Building a Minibinder against an IS200-like Transposase Domain: A Worked Example

The target is a transposase IS200-like domain-containing protein from Bacteria; transposases of this family move mobile DNA elements. The binder is a 79-residue minibinder.

Target sequence: MSRPLRLEFPESLHHVSSRGNARQDIFRDDTDRELFVALLGTCVKRFDWTVTAYVLMSNHVHLVIQLTSETLSRGMKWLNGKYAQAFNRRHRRGGHLFQGRPDMRLVTSCSIR

Starting binder sequence: ENYVKLLKEFIKLAAKKTKTIIGFNPEILRKSNSKEELKKMLKKIEEEMEKLEKDPDATEELAELFVEFVIQMAKRVLQ

Computed backbone of the complex, before any changes:
Amino acid sequence: MSRPLRLEFPESLHHVSSRGNARQDIFRDDTDRELFVALLGTCVKRFDWTVTAYVLMSNHVHLVIQLTSETLSRGMKWLNGKYAQAFNRRHRRGGHLFQGRPDMRLVTSCSIR
Amino acid sequence: ENYVKLLKEFIKLAAKKTKTIIGFNPEILRKSNSKEELKKMLKKIEEEMEKLEKDPDATEELAELFVEFVIQMAKRVLQ
Repeated sequence: MSRPLRLEFPESLHHVSSRGNARQDIFRDDTDRELFVALLGTCVKRFDWTVTAYVLMSNHVHLVIQLTSETLSRGMKWLNGKYAQAFNRRHRRGGHLFQGRPDMRLVTSCSIR
Repeated sequence: ENYVKLLKEFIKLAAKKTKTIIGFNPEILRKSNSKEELKKMLKKIEEEMEKLEKDPDATEELAELFVEFVIQMAKRVLQ
């Protein structure tokens, strides 16, 4: 009656992009970038993500993420929210850092095996 | 091997020229067999790196090429 647990979970690959409000920089220095990567690492642990790649540009971000469950929206909300809070505190600013919700695109939905 | 080395050089150049930090999971790249199409994409990335030295505005196009390359490699591993 046992089945390999891993073969029964869907795997999906997503391309996510987040952009700064009004084309503003979301990373002002390398400390900001290192913080974002650290928070991304927390997402990996909490949501069982696999981060295939990330690109942290001054005013926007690209992520390529593999999921094992439907956690992308919730995880991205946490990630961008925590980062924005830290950014605003570190740089003594208020207001929204990101332009709305991240753009999340399904790249592939692998068949389960 | 050659792909990982090229991508590391891209990461250094992007960080130097445009304050862009790029990371990737090398395990996904090692599991994928390279096809001629992927080699063409890598050559294209190399060419855009040369443009980046002359034009900082080329950064977004290069980022999109890198993302597409990683996506195609990941698709082959997941199939």

Nothing described here was made or tested in a laboratory: the structures and the effects on binding are all computed predictions.

The site on the target combines a β-strand, T50 to L56, with a neighboring helix that presents D30, R33, E34 and V37. Further strands supply L13, H15, H62, V64 and V107, so the surface is partly greasy and partly polar, with charge at its edges. In the starting model, the binder's first strand, residues 21 to 24, lay along the target's T50–L56 strand and paired with it backbone to backbone. The binder's helix 4, from T59 to L78, crossed the nonpolar patch. Each variant below was built on the current lead, the best design up to that point.

1. The first variant carried three edits: I28→V and K75→A, which shortened side chains, and E60→K, which reversed a charge. With these edits in place, predicted binding was far weaker than for the starting design, and no reliable placement on the target was found. I28, in helix 2, had packed against the target's T52. K75, in helix 4, had lain along V107 and T108, while E60 had only grazed R19, M57 and H60. A lysine at 60 would bring positive charge near the target's R19, a plausible source of trouble, but the three edits were not separated. The starting design remained the current lead.

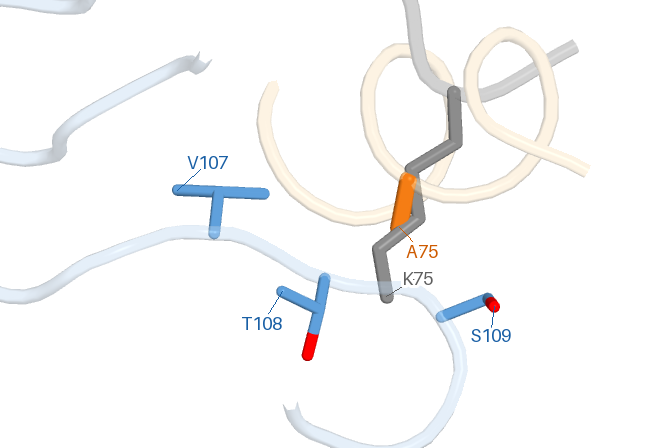
Close-up of K75→A, with the old side chain in gray, the new one in orange and the target's V107, T108 and S109 in blue. In every panel, a dashed line is a polar contact in that particular model; the description keeps to bonds found in a majority of the models.

2. The next variant made one edit, A74→E, in helix 4. On the binder, A74→E took predicted binding sharply down from the current lead, and the model could no longer place the protein with confidence. A74 had been a small nonpolar residue resting on the target's L13. Glutamate is larger and charged, and the likely problem is that it set a charge against a leucine that offers it no partner. The edit was dropped.

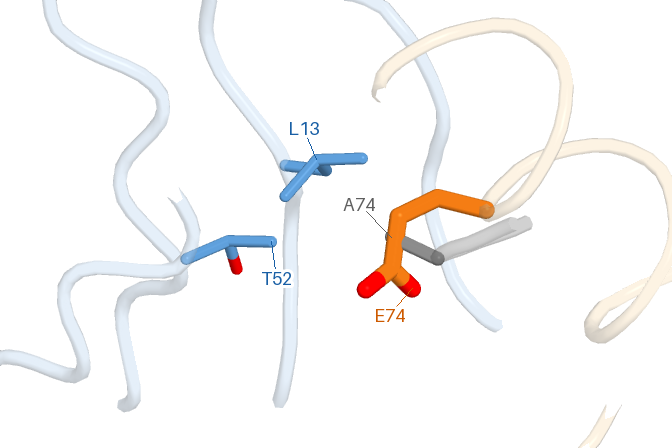
Close-up of A74→E, with the target's L13 and T52.

3. The edit I21→M exchanged one nonpolar side chain for another at the start of the binder's first strand. It pushed predicted binding upward. I21 had packed on the target's R33 and L56 and shared a backbone-to-backbone hydrogen bond with L56. M21 kept all of this and also touched D30, while V70, in helix 4, gained contact with the target's V64. Methionine's longer, more flexible side chain probably helped it reach further over the target's helix. I21→M was kept, and the design carrying it became the current lead.

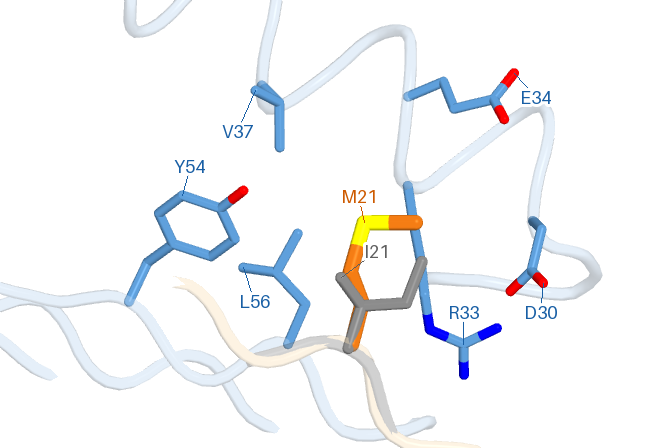
Close-up of I21→M, with the target's D30, R33, E34, V37, Y54 and L56.

4. Three edits were then combined around the same strand: K19→R, G23→A and F24→K. The set was a clear loser for predicted binding, far below the current lead and without a dependable pose. K19 had used its backbone to hydrogen-bond the target's R33, and G23 had paired with the backbone of Y54. F24 had laid its aromatic ring on A53. Replacing that ring with a charged lysine is the most drastic change chemically and may have contributed most, but the variant cannot show this. None of the three was kept.

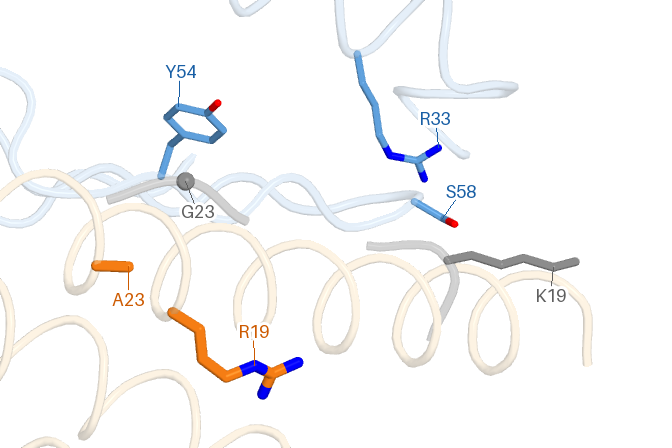
Close-up of K19→R and G23→A, laid onto the earlier design's pose, with the target's R33, Y54 and S58.

5. This variant paired G23→L, in the strand, with F66→S, in helix 4. With both in place, predicted binding was far weaker than for the current lead, and again no trustworthy pose emerged. G23 had contributed its backbone pairing with the target's Y54, and F66 had packed on V55. Serine is small and polar, so it would give up most of the nonpolar surface that phenylalanine had offered to V55. Whether that loss or the bulk of the new leucine mattered more remains open. The current lead stood.

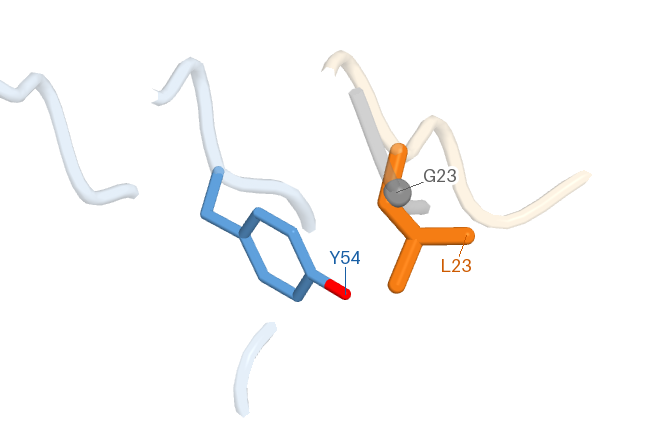
Close-up of G23→L, with the target's Y54.

6. Here T20→L and A63→F enlarged two side chains, and M21→I restored the original isoleucine. On the binder, this combination took predicted binding far down from the current lead, with no confident placement. T20 had packed on the target's M57, and A63 had lightly touched V55, M57 and H62. M21 had covered D30, R33 and L56. Returning to isoleucine cannot by itself explain the collapse, because the starting design carried I21 and was still placed well. Suspicion therefore falls on the two larger side chains, alone or together. All three edits were discarded.

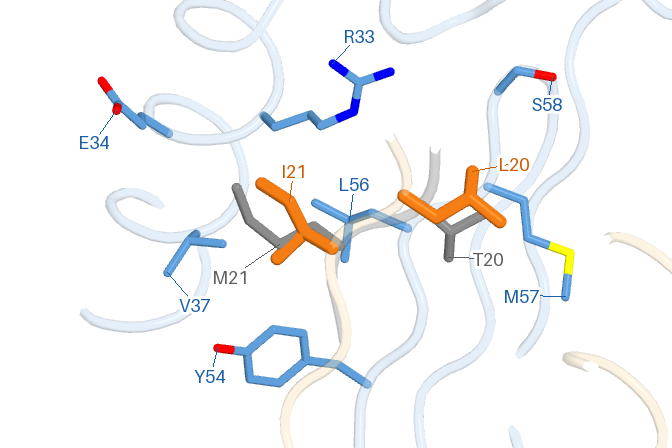
Close-up of M21→I and T20→L, with the target's R33, E34, V37, Y54, L56, M57 and S58.

7. The edits K19→L and K75→L replaced two lysines with leucine. Together they pushed predicted binding downward. L19 lost the backbone hydrogen bond to the target's R33 and merely brushed M57. L75, by contrast, packed more widely than K75 had, covering V107, T108 and S109. Elsewhere, E60 lost a hydrogen bond to the target's H62, and L78 came away from Q66. The extra greasy contact at 75 apparently did not repay these losses, though the pair was never split. The current lead was unchanged.

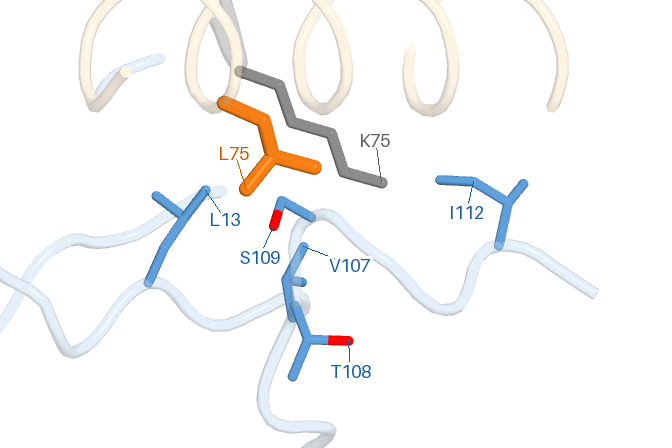
Close-up of K75→L, with the target's L13, V107, T108, S109 and I112.

8. I28→Q put a polar side chain in place of a nonpolar one in helix 2. It was a loser for predicted binding against the current lead. Locally the edit looked productive: I28 had packed only on the target's T52, whereas Q28 touched T50 and T52 and hydrogen-bonded to Q66. But M21 lost its contact with D30, E60 its hydrogen bond to H62, and L78 its packing on Q66. The new polar contacts seem to have been bought at the expense of others. I28 was retained.

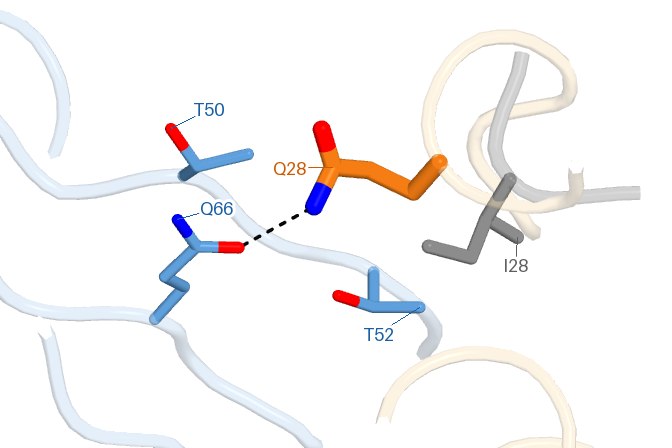
Close-up of I28→Q, with the target's T50, T52 and Q66.

9. K19→N changed the loop residue just before the first strand. With it in place, predicted binding was about the same as for the current lead. K19 had met the target's R33 through a backbone hydrogen bond, and N19 did the same. Since the backbone makes this contact, the exchange of side chains probably had little to disturb. With no gain to justify it, the edit was not carried forward.

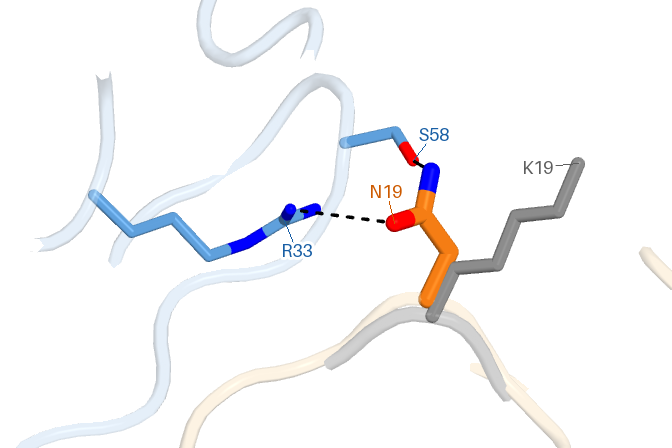
Close-up of K19→N, with the target's R33 and S58.

10. N25→K introduced a positive charge at the end of the first strand. On the binder, it took predicted binding down from the current lead. N25 had packed on the target's T52 and paired with it backbone to backbone. K25 preserved the pairing and spread over T50, V51 and T52, so its own contacts grew. The one recorded loss was the hydrogen bond between E60 and the target's H62, some way off. These contacts do not adequately explain the decline. N25 stayed.

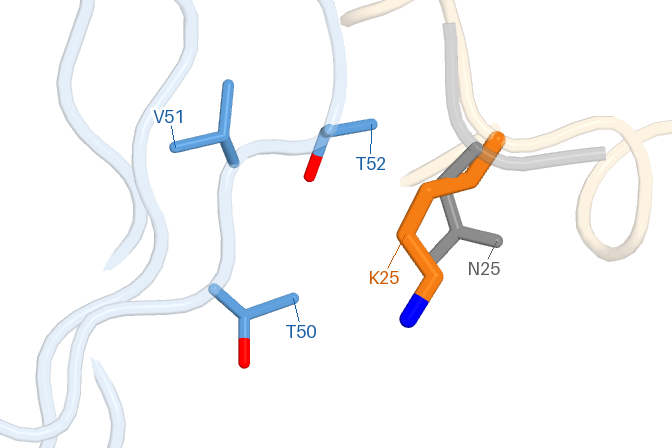
Close-up of N25→K, with the target's T50, V51 and T52.

11. This variant joined A15→H, in helix 1, to K19→G, in the loop. Together the edits pushed predicted binding upward. A15 had made no steady contact with the target; the binder's new H15 packed on D30 and hydrogen-bonded to it. G19 kept the backbone hydrogen bond to R33. The hydrogen bond from E60 to the target's H62 was lost, yet the balance was favorable. A polar histidine beside an acidic aspartate is a sensible match and the likelier source of the gain, although K19→G was not tested alone. Both edits were carried into the new current lead.

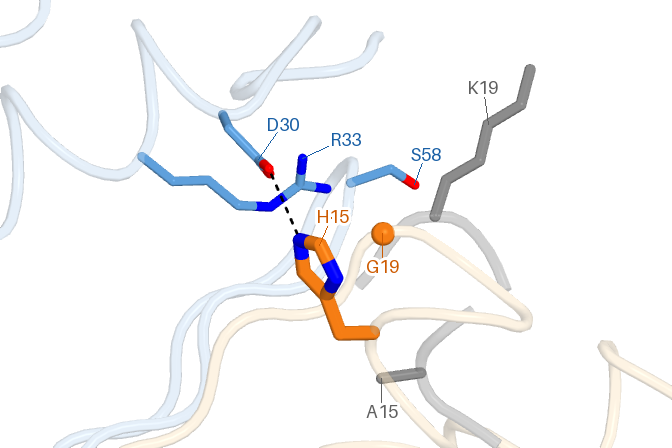
Close-up of K19→G and A15→H, with the target's D30, R33 and S58.

12. G23→F placed an aromatic ring where the strand had no side chain. It was neutral for predicted binding. F23 kept the backbone pairing with the target's Y54 and packed on V51 and Y54. N25 gained a side-chain hydrogen bond to the backbone of V51, and L78 settled on L13. In exchange, F66 left A53 and V70 left T52. The gains and losses may simply have offset each other. G23 was kept.

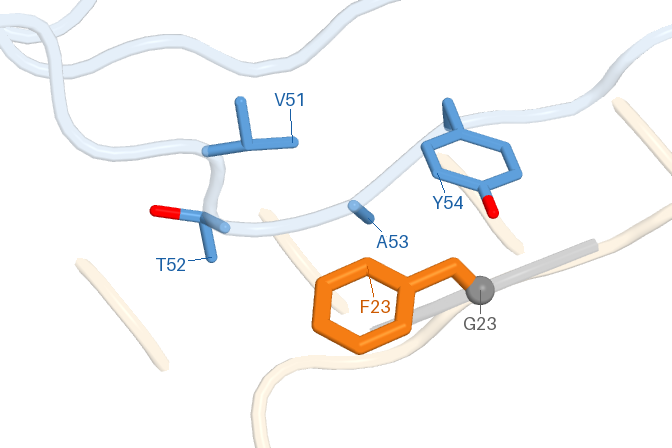
Close-up of G23→F, with the target's V51, T52, A53 and Y54.

13. The next pair was N25→G, at the end of the strand, and L78→Y, near the end of helix 4. With both in place, predicted binding was about the same as for the current lead. G25 retained the backbone pairing with T52 but no longer packed on it. Y78 packed on the target's L13 and T108, where L78 had made only slight contact. V70 gained V55, while T59 lost M57 and F66 lost both A53 and V55. Better packing at 78 may have been cancelled by these losses. Neither edit was adopted.

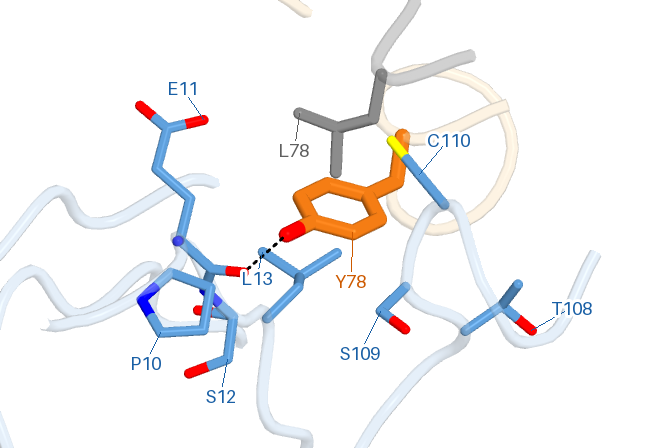
Close-up of L78→Y, with the target's P10, E11, S12, L13, T108, S109 and C110.

14. Three conservative edits followed: I22→V in the strand, and M73→V and L78→M in helix 4. On the binder, they took predicted binding up from the current lead. V22 still packed on the target's V55, as I22 had, and position 73 made no steady contact before or after. The visible change was at 78, where M78 packed on E11, S12, L13 and T108. Methionine's flexibility may suit this mixed surface, but the variant does not isolate its effect. All three edits entered the new current lead.

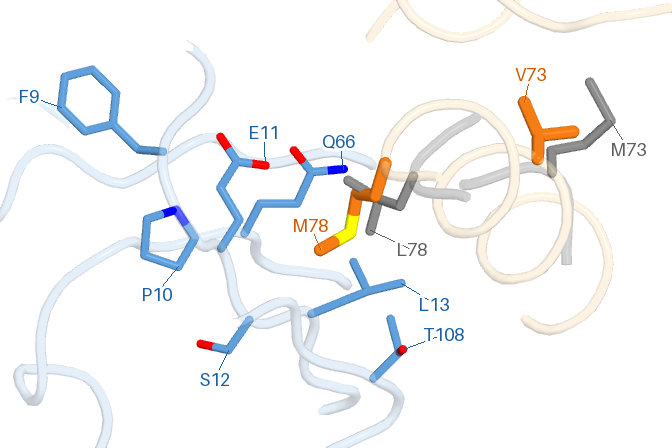
Close-up of L78→M and M73→V, with the target's F9, P10, E11, S12, L13, Q66 and T108.

15. This variant changed three helix 4 residues: A63→N, F66→L and I71→R. The combination pushed predicted binding far downward. N63 still packed on the target's M57, but L66 kept only V55 and lost A53. I71 had packed on H15, V64 and V107; R71 barely reached H15 and V107. E60 also lost its salt bridge to R19, and K75 its contact with T108. A charged arginine is a poor replacement for isoleucine against valines, a likely but unisolated cause. The current lead was retained.

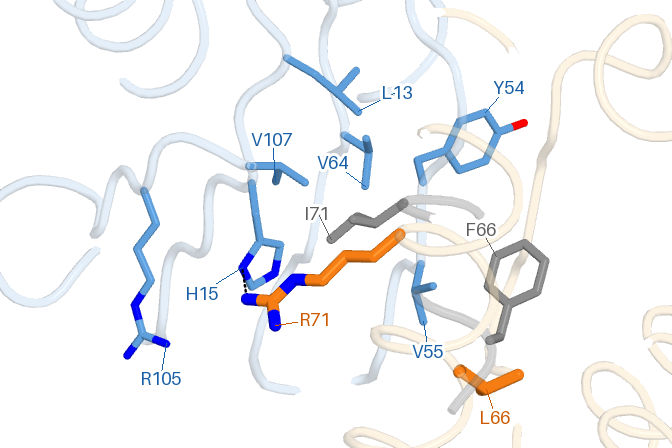
Close-up of I71→R and F66→L, with the target's L13, H15, Y54, V55, V64, R105 and V107.

16. The last variant combined M21→G with E60→D. It was a decided loser for predicted binding, far below the current lead. G21 preserved the backbone pairing with L56 but lost all side-chain packing on D30, R33 and L56. D60, one carbon shorter than glutamate, lost the salt bridge to the target's R19 and the hydrogen bond to H60, and only skimmed M57 and H60. Both edits removed contacts, so the blame cannot be divided. Neither was kept.

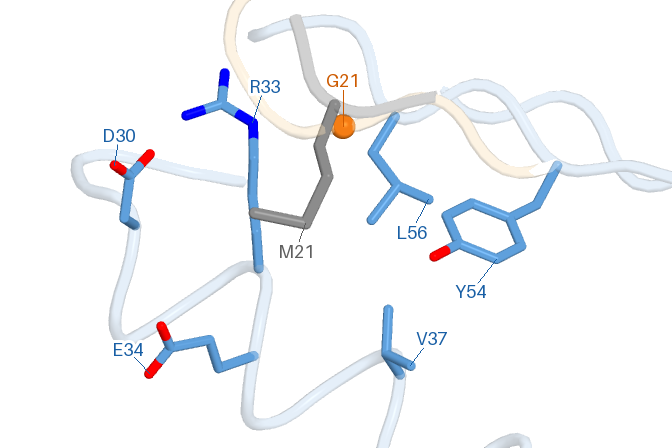
Close-up of M21→G, with the target's D30, R33, E34, V37, Y54 and L56.

The overall best was therefore the design reached with I22→V, M73→V and L78→M, which also carried I21→M, A15→H and K19→G. Its predicted binding was far stronger than that of the starting design.

Final binder sequence: ENYVKLLKEFIKLAHKKTGTMVGFNPEILRKSNSKEELKKMLKKIEEEMEKLEKDPDATEELAELFVEFVIQVAKRVMQ

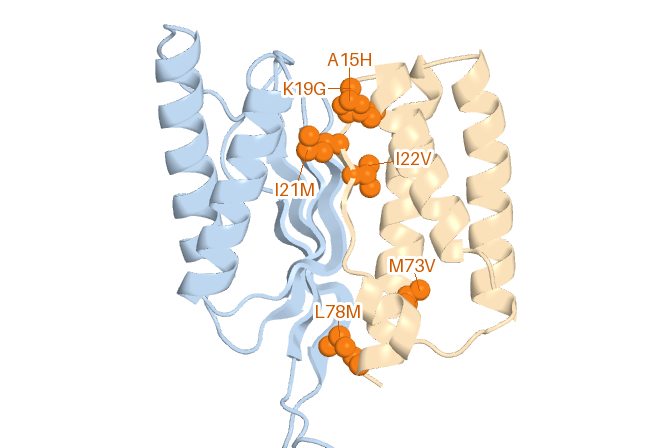
The whole final complex, with the target in pale blue, the binder in pale orange and the side chains that differ from the start as orange spheres.

What do the predictions favor against this target? First, a binder strand that pairs with the target's L56, Y54 and T52 through residues 21, 23 and 25. Pairing alone appears insufficient. Position 21 favors a long, flexible nonpolar side chain: methionine surpassed isoleucine, and glycine appeared in a failed pair even though its backbone bond survived. Position 22 accepts valine against V55, and F24 is best left aromatic over A53. Position 23 tolerated phenylalanine; alanine and leucine there were seen only in failed combinations. At 25, asparagine is preferable to lysine, and at 28, isoleucine to glutamine.

Second, helix 4 should present a nonpolar face. F66 and I71 suit A53, V55, V64 and V107, and every polar, charged or smaller replacement tried at these two positions belonged to a variant that fared far worse. Position 74 should stay small and uncharged beside L13, the clearest warning here because A74→E was tested alone. Position 78 favors methionine across E11, S12, L13 and T108, though its benefit came with two other edits.

Third, polar groups belong at the edges, where they have partners. Histidine at 15 suits D30, and glutamate at 60 suits R19 and H60; lysine and aspartate at 60 both appeared in failed combinations. Position 19 needs mainly its backbone contact with R33, so asparagine or glycine can serve. K75 is best kept, since neither alanine nor leucine appeared there in a successful variant. Above all, the predictions advise against placing charge on the nonpolar patch, and against judging an edit by its new contacts without checking what was lost elsewhere.